A nanobody against a DUF3024 domain protein

The surface this nanobody covers is built from strands, the loops around them and the end of a helix, and it mixes charged side chains with hydrophobic ones. It belongs to a DUF3024 domain-containing protein from the Patescibacteria group.

Target sequence: MDNKEQEKVINQIEKFFEVPERVADKIKIIAEKVRGGYVLIETRPRWDGSAGPWTKHPIAKIVFHNPLQEWRVYWMRASGKWWFYGQYKTFNKVLKIIDEDKDGCFWG

Starting nanobody: QVQLQESGGGLVQPGGSLRLSCAASGSIISLYSVGWYRQPPGKQREWVATIYRAGTIDYADSVKGRFAISRDNAKNTVYLQMNDLKPEDTAVYYCNARSRYPESWGQGTQVTVSS

Co-folded model of the target and the binder:
Amino acid sequence: MDNKEQEKVINQIEKFFEVPERVADKIKIIAEKVRGGYVLIETRPRWDGSAGPWTKHPIAKIVFHNPLQEWRVYWMRASGKWWFYGQYKTFNKVLKIIDEDKDGCFWG
Amino acid sequence: QVQLQESGGGLVQPGGSLRLSCAASGSIISLYSVGWYRQPPGKQREWVATIYRAGTIDYADSVKGRFAISRDNAKNTVYLQMNDLKPEDTAVYYCNARSRYPESWGQGTQVTVSS
């Protein structure tokens, strides 16, 4: 996938998870390219109010598995370890699964 | 937005126990993943334990087997039971609640383990 296609996917993810304006000064969801996929990242101001870059907390990793032609989704445990969540046939299904967050894994 | 208030800190001898409370108001605590963090003197804040919305629990390696996190929905409170306390557990302990958008922190409670 070339840089233009990666930018399109990043923009799709970031638009899908765009936060309401009322909280935009407290949290922003970004996506970054990784090997085989993308990572969703919560960014927030520093907790002590100090100036500088916002903190980054990865919440989901989305990886395409070529042999089975499926998207695999991982969630970030507080320990800093990725744990497998599930596999899905389409990217749009992945976005909906993360958004719905039935098990409380991704957004909190 | 949920407001958090920690309590239960204090001075304790090595080997002692304390139970910290993180009382929530303004929202229901079970809508959040709740974590305990601590900041030792002169050090960066470090993660201690988390109870996720669905009830799954994680601990930092340094506290496994000694600390227990729990949630009491009727009291809208999350607890951290700390047993077999050691001098290196000395820190200000903070609770944190995370949901889809807002993240809330308590003001902290001091735990001092000293002989």
């Amino acid at each position: 996938m070339d840089n233009k296609e990666q930018e399109k996917v990043i923009n799709q993810i970031e638009k899908f998870f765009e936060v309401p304006e009322r909280v935009a000064d407290k949290i922003k969801i970004i996506a970054e390219k990784v090997r085989g996929g993308y990572v969703l990242i919560e960014t927030r101001p520093r907790w002590d109010g100090s100036a500088g870059p916002w903190t980054k907390h990865p919440i989901a990793k989305i990886v395409f598995h070529n042999p089975l032609q499926e998207w695999r989704v991982y969630w970030m445990r507080a320990s800093g370890k990725w744990w497998f969540y599930g596999q899905y046939k389409t990217f749009n299904k992945v976005l909906k699964i993360i958004d719905e967050d039935k098990d409380g894994c991704f957004w909190g | 937005q949920v407001q958090l208030q920690e309590s239960g800190g204090g001075l304790v001898q090595p080997g002692g126990s304390l139970r910290l409370s993180c009382a929530a108001s303004g929202s229901i605590i079970s809508l959040y993943s709740v974590g305990w963090y601590r900041q030792p003197p002169g050090k960066q804040r470090e993660w201690v334990a988390t109870i996720y919305r669905a009830g799954t629990i994680d601990y930092a390696d340094s506290v496994k087997g000694r600390f227990a996190i729990s949630r009491d929905n009727a009291k809208n409170t999350v607890y951290l039971q700390m047993n077999d306390l050691k001098p290196e557990d000395t820190a200000v302990y903070y609770c944190n609640a995370r949901s889809r958008y807002p993240e809330s922190w308590g003001q902290g409670t001091q735990v001092t383990v000293s002989s």

Both chains are numbered sequentially, without an antibody numbering scheme. All structures and changes in binding here are computed, not measured. Each variant is made from the baseline, the best design so far, and compared with it.

We begin in CDR3 with R100Y. The binder's Arg100 forms a salt bridge with target Asp99, hydrogen bonds to its backbone and lies against target Trp107. After R100Y, the binder is predicted to hold the target far more loosely than the baseline does. No reliable pose emerges. Tyrosine could plausibly stack with tryptophan, but it cannot supply the positive charge that the aspartate seems to need.

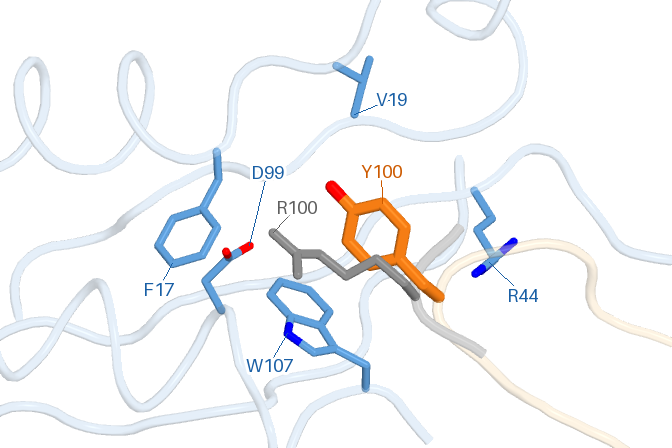
R100Y near target Asp99 and Trp107, with the old side chain in gray, the new one in orange and target residues in blue. In every panel, a dashed line is a polar contact in that particular model; only those that persist from model to model count as bonds in the text.

Next is A54S+R98Y+Y101L. In CDR2, Ala54 grazes target Asp103. In CDR3, Arg98 pairs with target Glu42 and touches Gly108, while Tyr101 covers target Val19, Pro20 and Val23. This variant is predicted to bind much more weakly than the baseline. Its placement is uncertain, and although losing a salt bridge and shrinking a hydrophobic contact could both hurt, their shares cannot be separated.

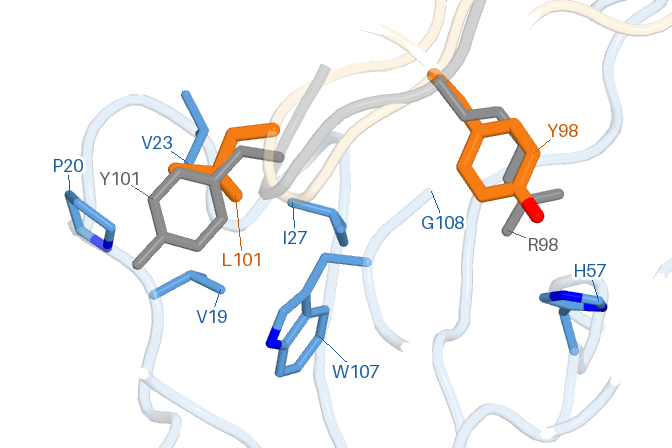
R98Y and Y101L with target Val19, Pro20, Val23 and Gly108.

D58K+S99L+P102E changes CDR2 Asp58, which makes a salt bridge with target Arg77, and two CDR3 residues. Ser99 brushes target Arg44, Trp107 and Gly108, and Pro102 just reaches Arg44. Swapping these in is expected to leave a far weaker binder, with no settled position on the target. A lysine facing an arginine is an obvious suspect, though it arrives with two other changes.

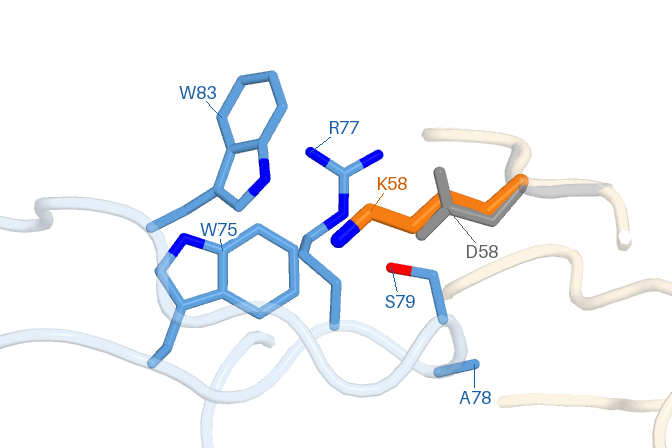
D58K beside target Arg77 and Ala78, with the variant laid onto the earlier design's pose.

A54T enlarges the binder's alanine at the edge of target Asp103. Per the model, it probably does not alter affinity. Threonine makes fuller contact with the aspartate, but apparently to no net benefit, and the baseline stays.

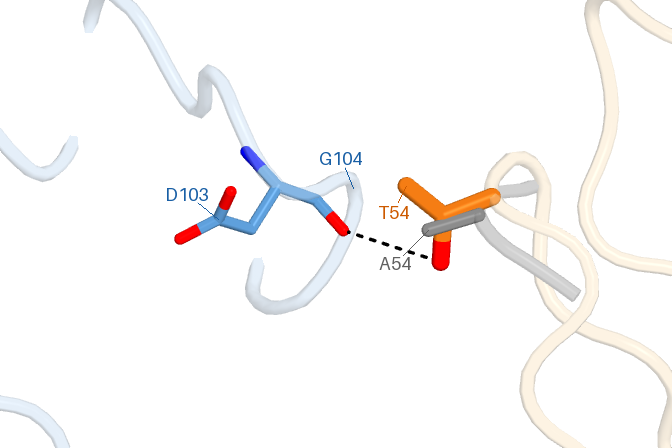
A54T beside target Asp103 and Gly104.

S33D+Y52S involves CDR1 Ser33, which hydrogen bonds to the backbone of target Gly108, and CDR2 Tyr52, which rests against target Trp75 and bonds to the backbone of Ala78. With this pair, the predicted hold on the target loosens drastically. The complex is no longer well defined. Serine cannot fill the space of an aromatic ring, and aspartate may be a poor partner for backbone oxygens, so either could be responsible.

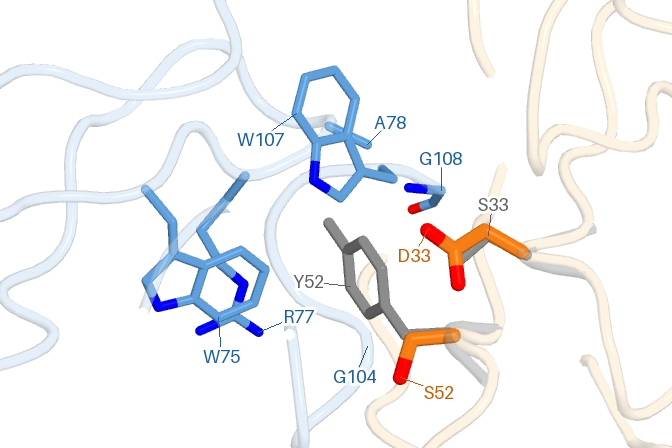
S33D and Y52S near target Trp75, Ala78 and Gly108, overlaid on the earlier design's pose.

S99I alters only the binder serine that skims target Arg44, Trp107 and Gly108. Given S99I, the variant is expected to fall far short of the baseline. It finds no convincing pose, which such light contacts do not explain. Perhaps a branched side chain crowds the site or distorts CDR3.

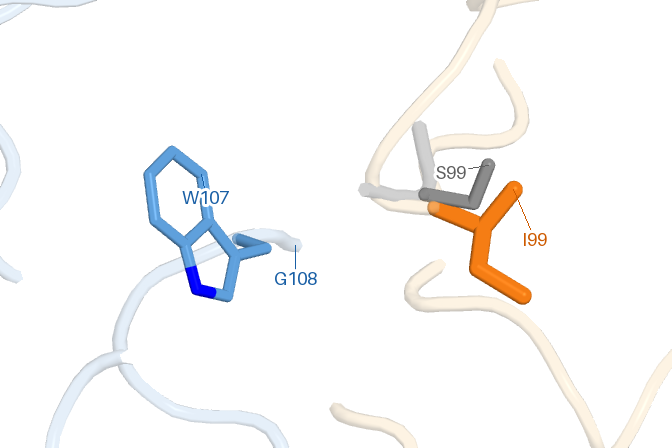
S99I next to target Trp107 and Gly108.

Y52E+A54K+S99E puts charges in place of the binder's ring against target Trp75, its alanine beside Asp103 and its serine near Trp107. After these substitutions, the modelled grip is far looser than the baseline's. Without a dependable pose, I can only suggest that any attraction between Lys54 and target Asp103 fails to offset the lost ring or the altered CDR3.

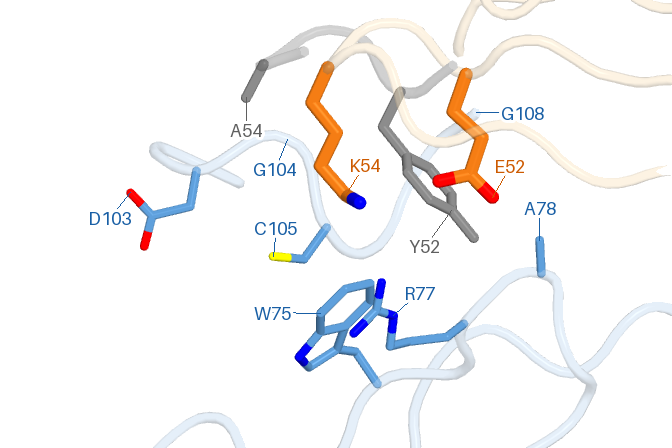
Y52E and A54K with target Trp75, Ala78 and Asp103.

S33H+R98E replaces two binder residues that contact target Gly108. Arg98 also sits between its partner, target Glu42, and the like-charged Arg44. The variant is predicted to show much weaker binding than the baseline, and it docks nowhere with certainty. Glutamate might suit Arg44 but would repel Glu42, and histidine may be too large for the serine's place.

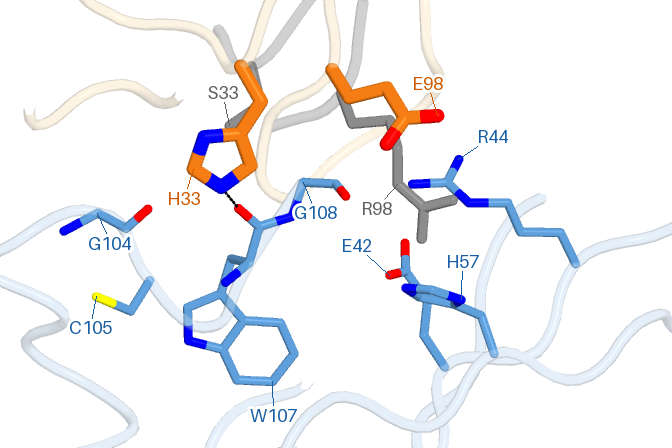
S33H and R98E with target Glu42, Arg44 and Gly108.

T50I+A54G lies in CDR2, where Thr50 rests on target Ala78 and Ala54 lightly meets Asp103. Swapping in this pair is predicted to give a stronger binder. Ile50 makes less contact with Ala78 than threonine did, while Gly54 gains a backbone-to-backbone hydrogen bond with target Asp103. Glycine's flexibility may let the turn reach that bond, but neither substitution is tested alone. Both enter the baseline.

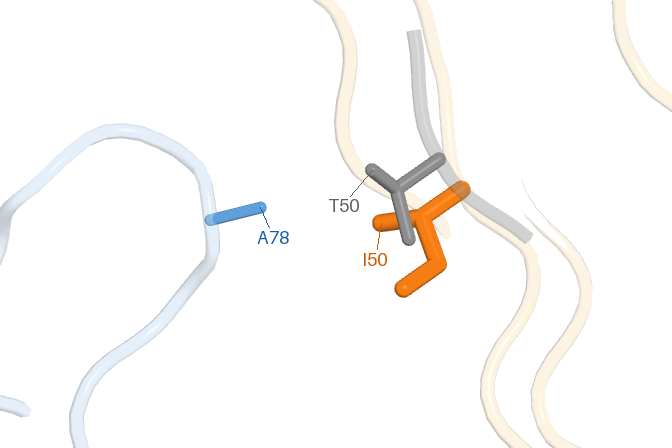
T50I beside target Ala78.

G54S+T56V+D58G changes that glycine, along with Thr56, which grazes target Trp75 and Arg77, and Asp58, the partner of Arg77. Per the model, the combination probably lowers affinity sharply. Ser54 lacks the backbone bond to target Asp103, Val56 only brushes Arg77, and Gly58 makes no lasting contact. Losing the hydrogen bond and the salt bridge together is the likely cost.

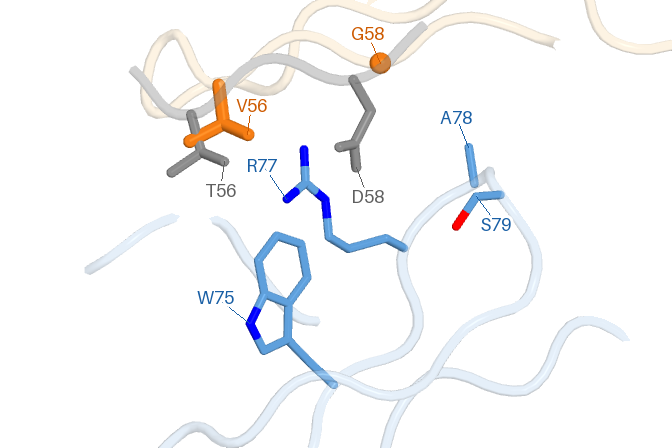
D58G and T56V near target Trp75 and Arg77.

E103D shortens the binder's CDR3 glutamate, which bridged to target Arg44 in the starting design but only skims it in the current baseline. With E103D, the computed hold is essentially unchanged. Aspartate keeps the charge and the same marginal contact, so length seems to matter little here. The baseline keeps Glu103.

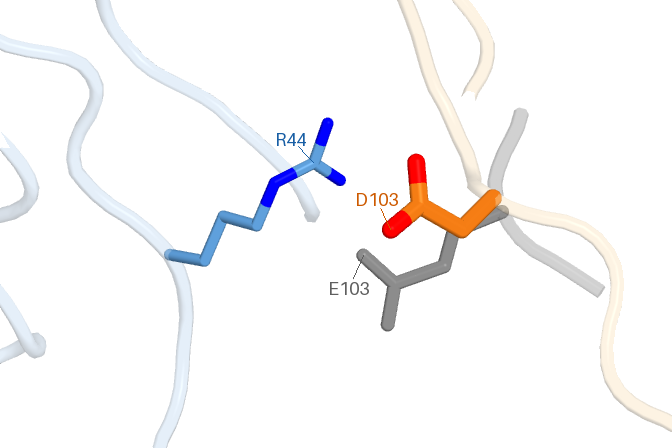
E103D beside target Arg44.

D58K now comes alone, reversing the binder charge that pairs with target Arg77. Given this substitution, binding is expected to fall well below the baseline's, and no stable arrangement is found. This time the effect belongs to one position, most likely because an attraction has become a repulsion.

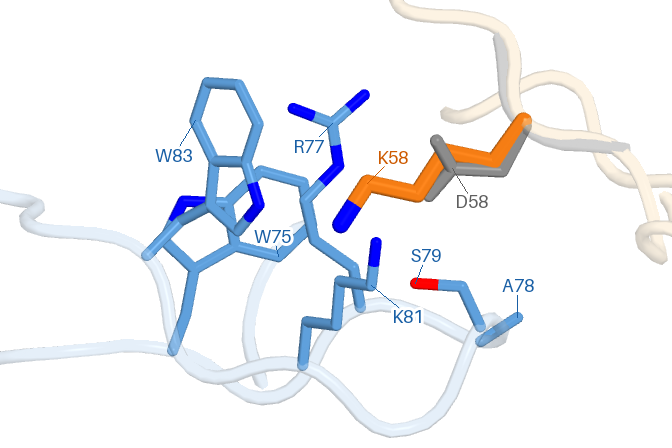
D58K near target Arg77, Ala78 and Ser79, superimposed on the earlier design's pose.

Y52I+R98P replaces the binder's ring against target Trp75 and its arginine paired with target Glu42. After these changes, the binder is predicted to hold on far less tightly than the baseline does. Its position cannot be trusted. Isoleucine lacks the hydroxyl and flat face of tyrosine, while proline removes a charge and constrains CDR3, and either might suffice.

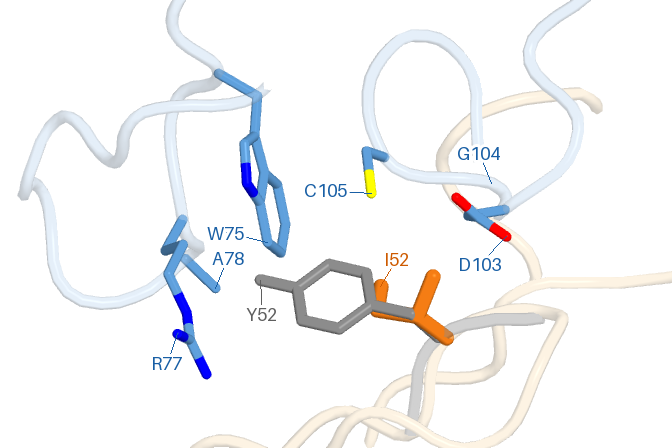
Y52I with target Trp75 and Ala78, placed on the earlier design's pose.

G54R+S99T alters the binder glycine bonded to target Asp103 and the serine bordering target Trp107 and Gly108. The variant is expected to bind far more weakly than the baseline, with no clear docking geometry. Arginine may disturb the CDR2 turn despite the acidic residue nearby. Threonine also branches close to the backbone, like the isoleucine tried at position 99.

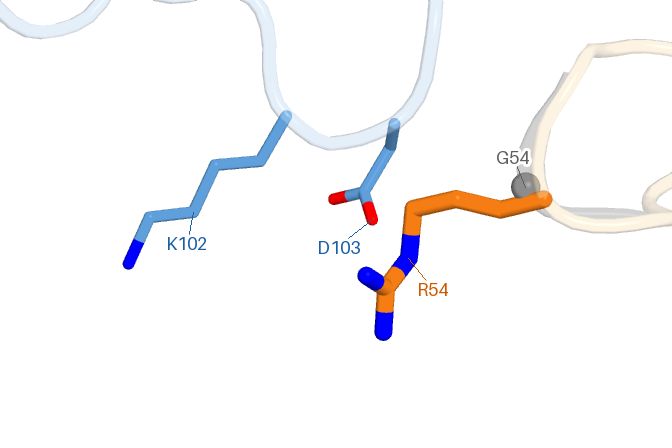
G54R beside target Lys102 and Asp103, shown on the earlier design's pose.

T56Q lengthens the CDR2 residue that only just reaches target Trp75 and Arg77. Swapping it in is expected to strengthen binding. Gln56 lies against Trp75 and hydrogen bonds to Arg77, while binder Arg53 trades a bond to the backbone of target Asp101 for one to Trp107. A longer side chain with a polar tip seems to suit this aromatic and basic pair. T56Q joins the baseline.

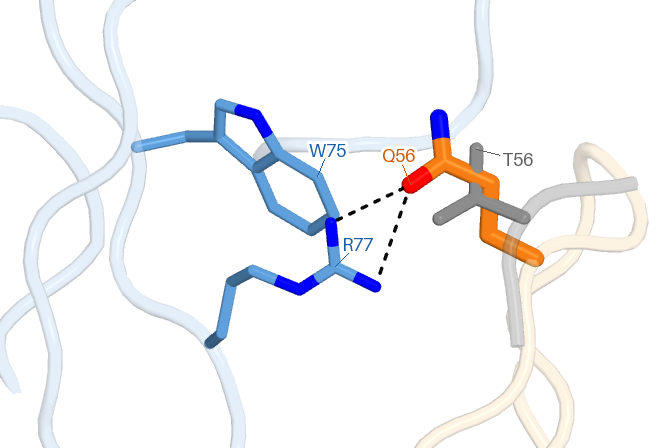
T56Q with target Trp75 and Arg77.

L31I+R100K+P102L combines CDR1 Leu31, which has no persistent target contact, with Arg100, engaged with target Asp99 and Trp107, and Pro102, at the fringe of target Arg44. Per the model, the set probably boosts affinity. Ile31 still makes no regular contact, Lys100 keeps the salt bridge, the bond to Asp99's backbone and the contact with Trp107, and Leu102 reaches target Val23. Elsewhere, binder Tyr32 settles against target Gly104 and Trp107, and Tyr52 against Gly108, while Arg53 gives up its salt bridge with target Asp101 and its contacts with Gly104 and Trp107. Added hydrophobic contact may explain the gain, though no single substitution can claim it. All three are kept.

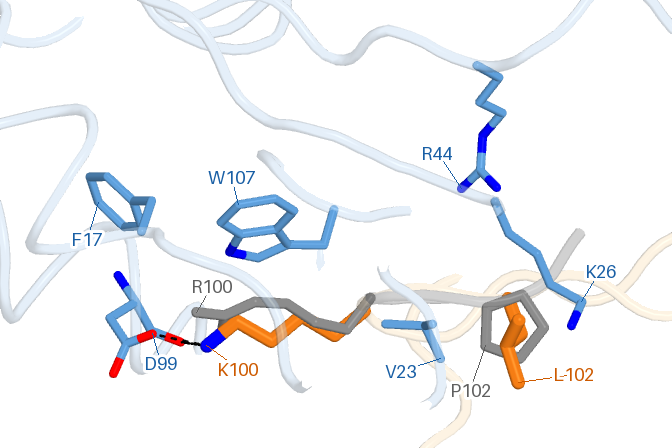
R100K and P102L with target Val23, Asp99 and Trp107.

The best design overall carries L31I+T50I+A54G+T56Q+R100K+P102L. It is predicted to bind far better than the starting nanobody, through a confidently modelled interface.

Final nanobody: QVQLQESGGGLVQPGGSLRLSCAASGSIISIYSVGWYRQPPGKQREWVAIIYRGGQIDYADSVKGRFAISRDNAKNTVYLQMNDLKPEDTAVYYCNARSKYLESWGQGTQVTVSS

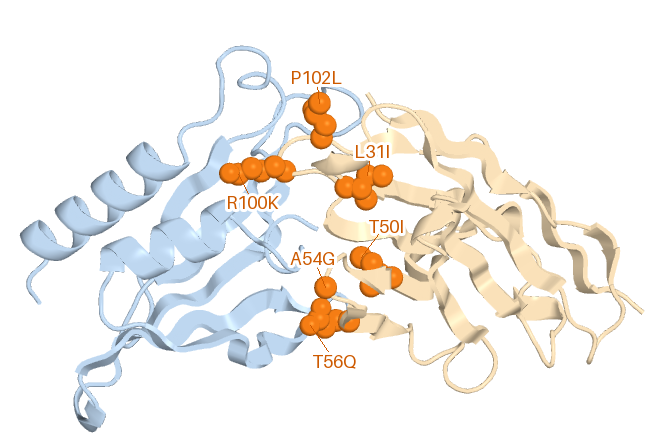
The final complex, with the target in pale blue, the binder in pale orange and side chains that differ from the start as orange spheres.

For this target, the predictions favor a binder that matches its charges: an acid at binder position 58 for target Arg77, and lysine or arginine at 100 for target Asp99. They also favor keeping Arg98 opposite target Glu42, Tyr52 against Trp75, Ser33 by Gly108 and Tyr101 over the patch at Val19, Pro20 and Val23, although these binder residues were only ever changed alongside others.

Around that core, the models prefer a long polar glutamine at binder position 56, beside target Trp75 and Arg77. Glycine at 54, for backbone pairing with target Asp103, and leucine at 102, against target Val23, each belong to a favored combination. Binder position 103 accepts either acid. The things to avoid are a positive charge at 58, loss of the positive charge at 100 and added bulk at 99, where every variant that replaced the serine is predicted to bind far worse.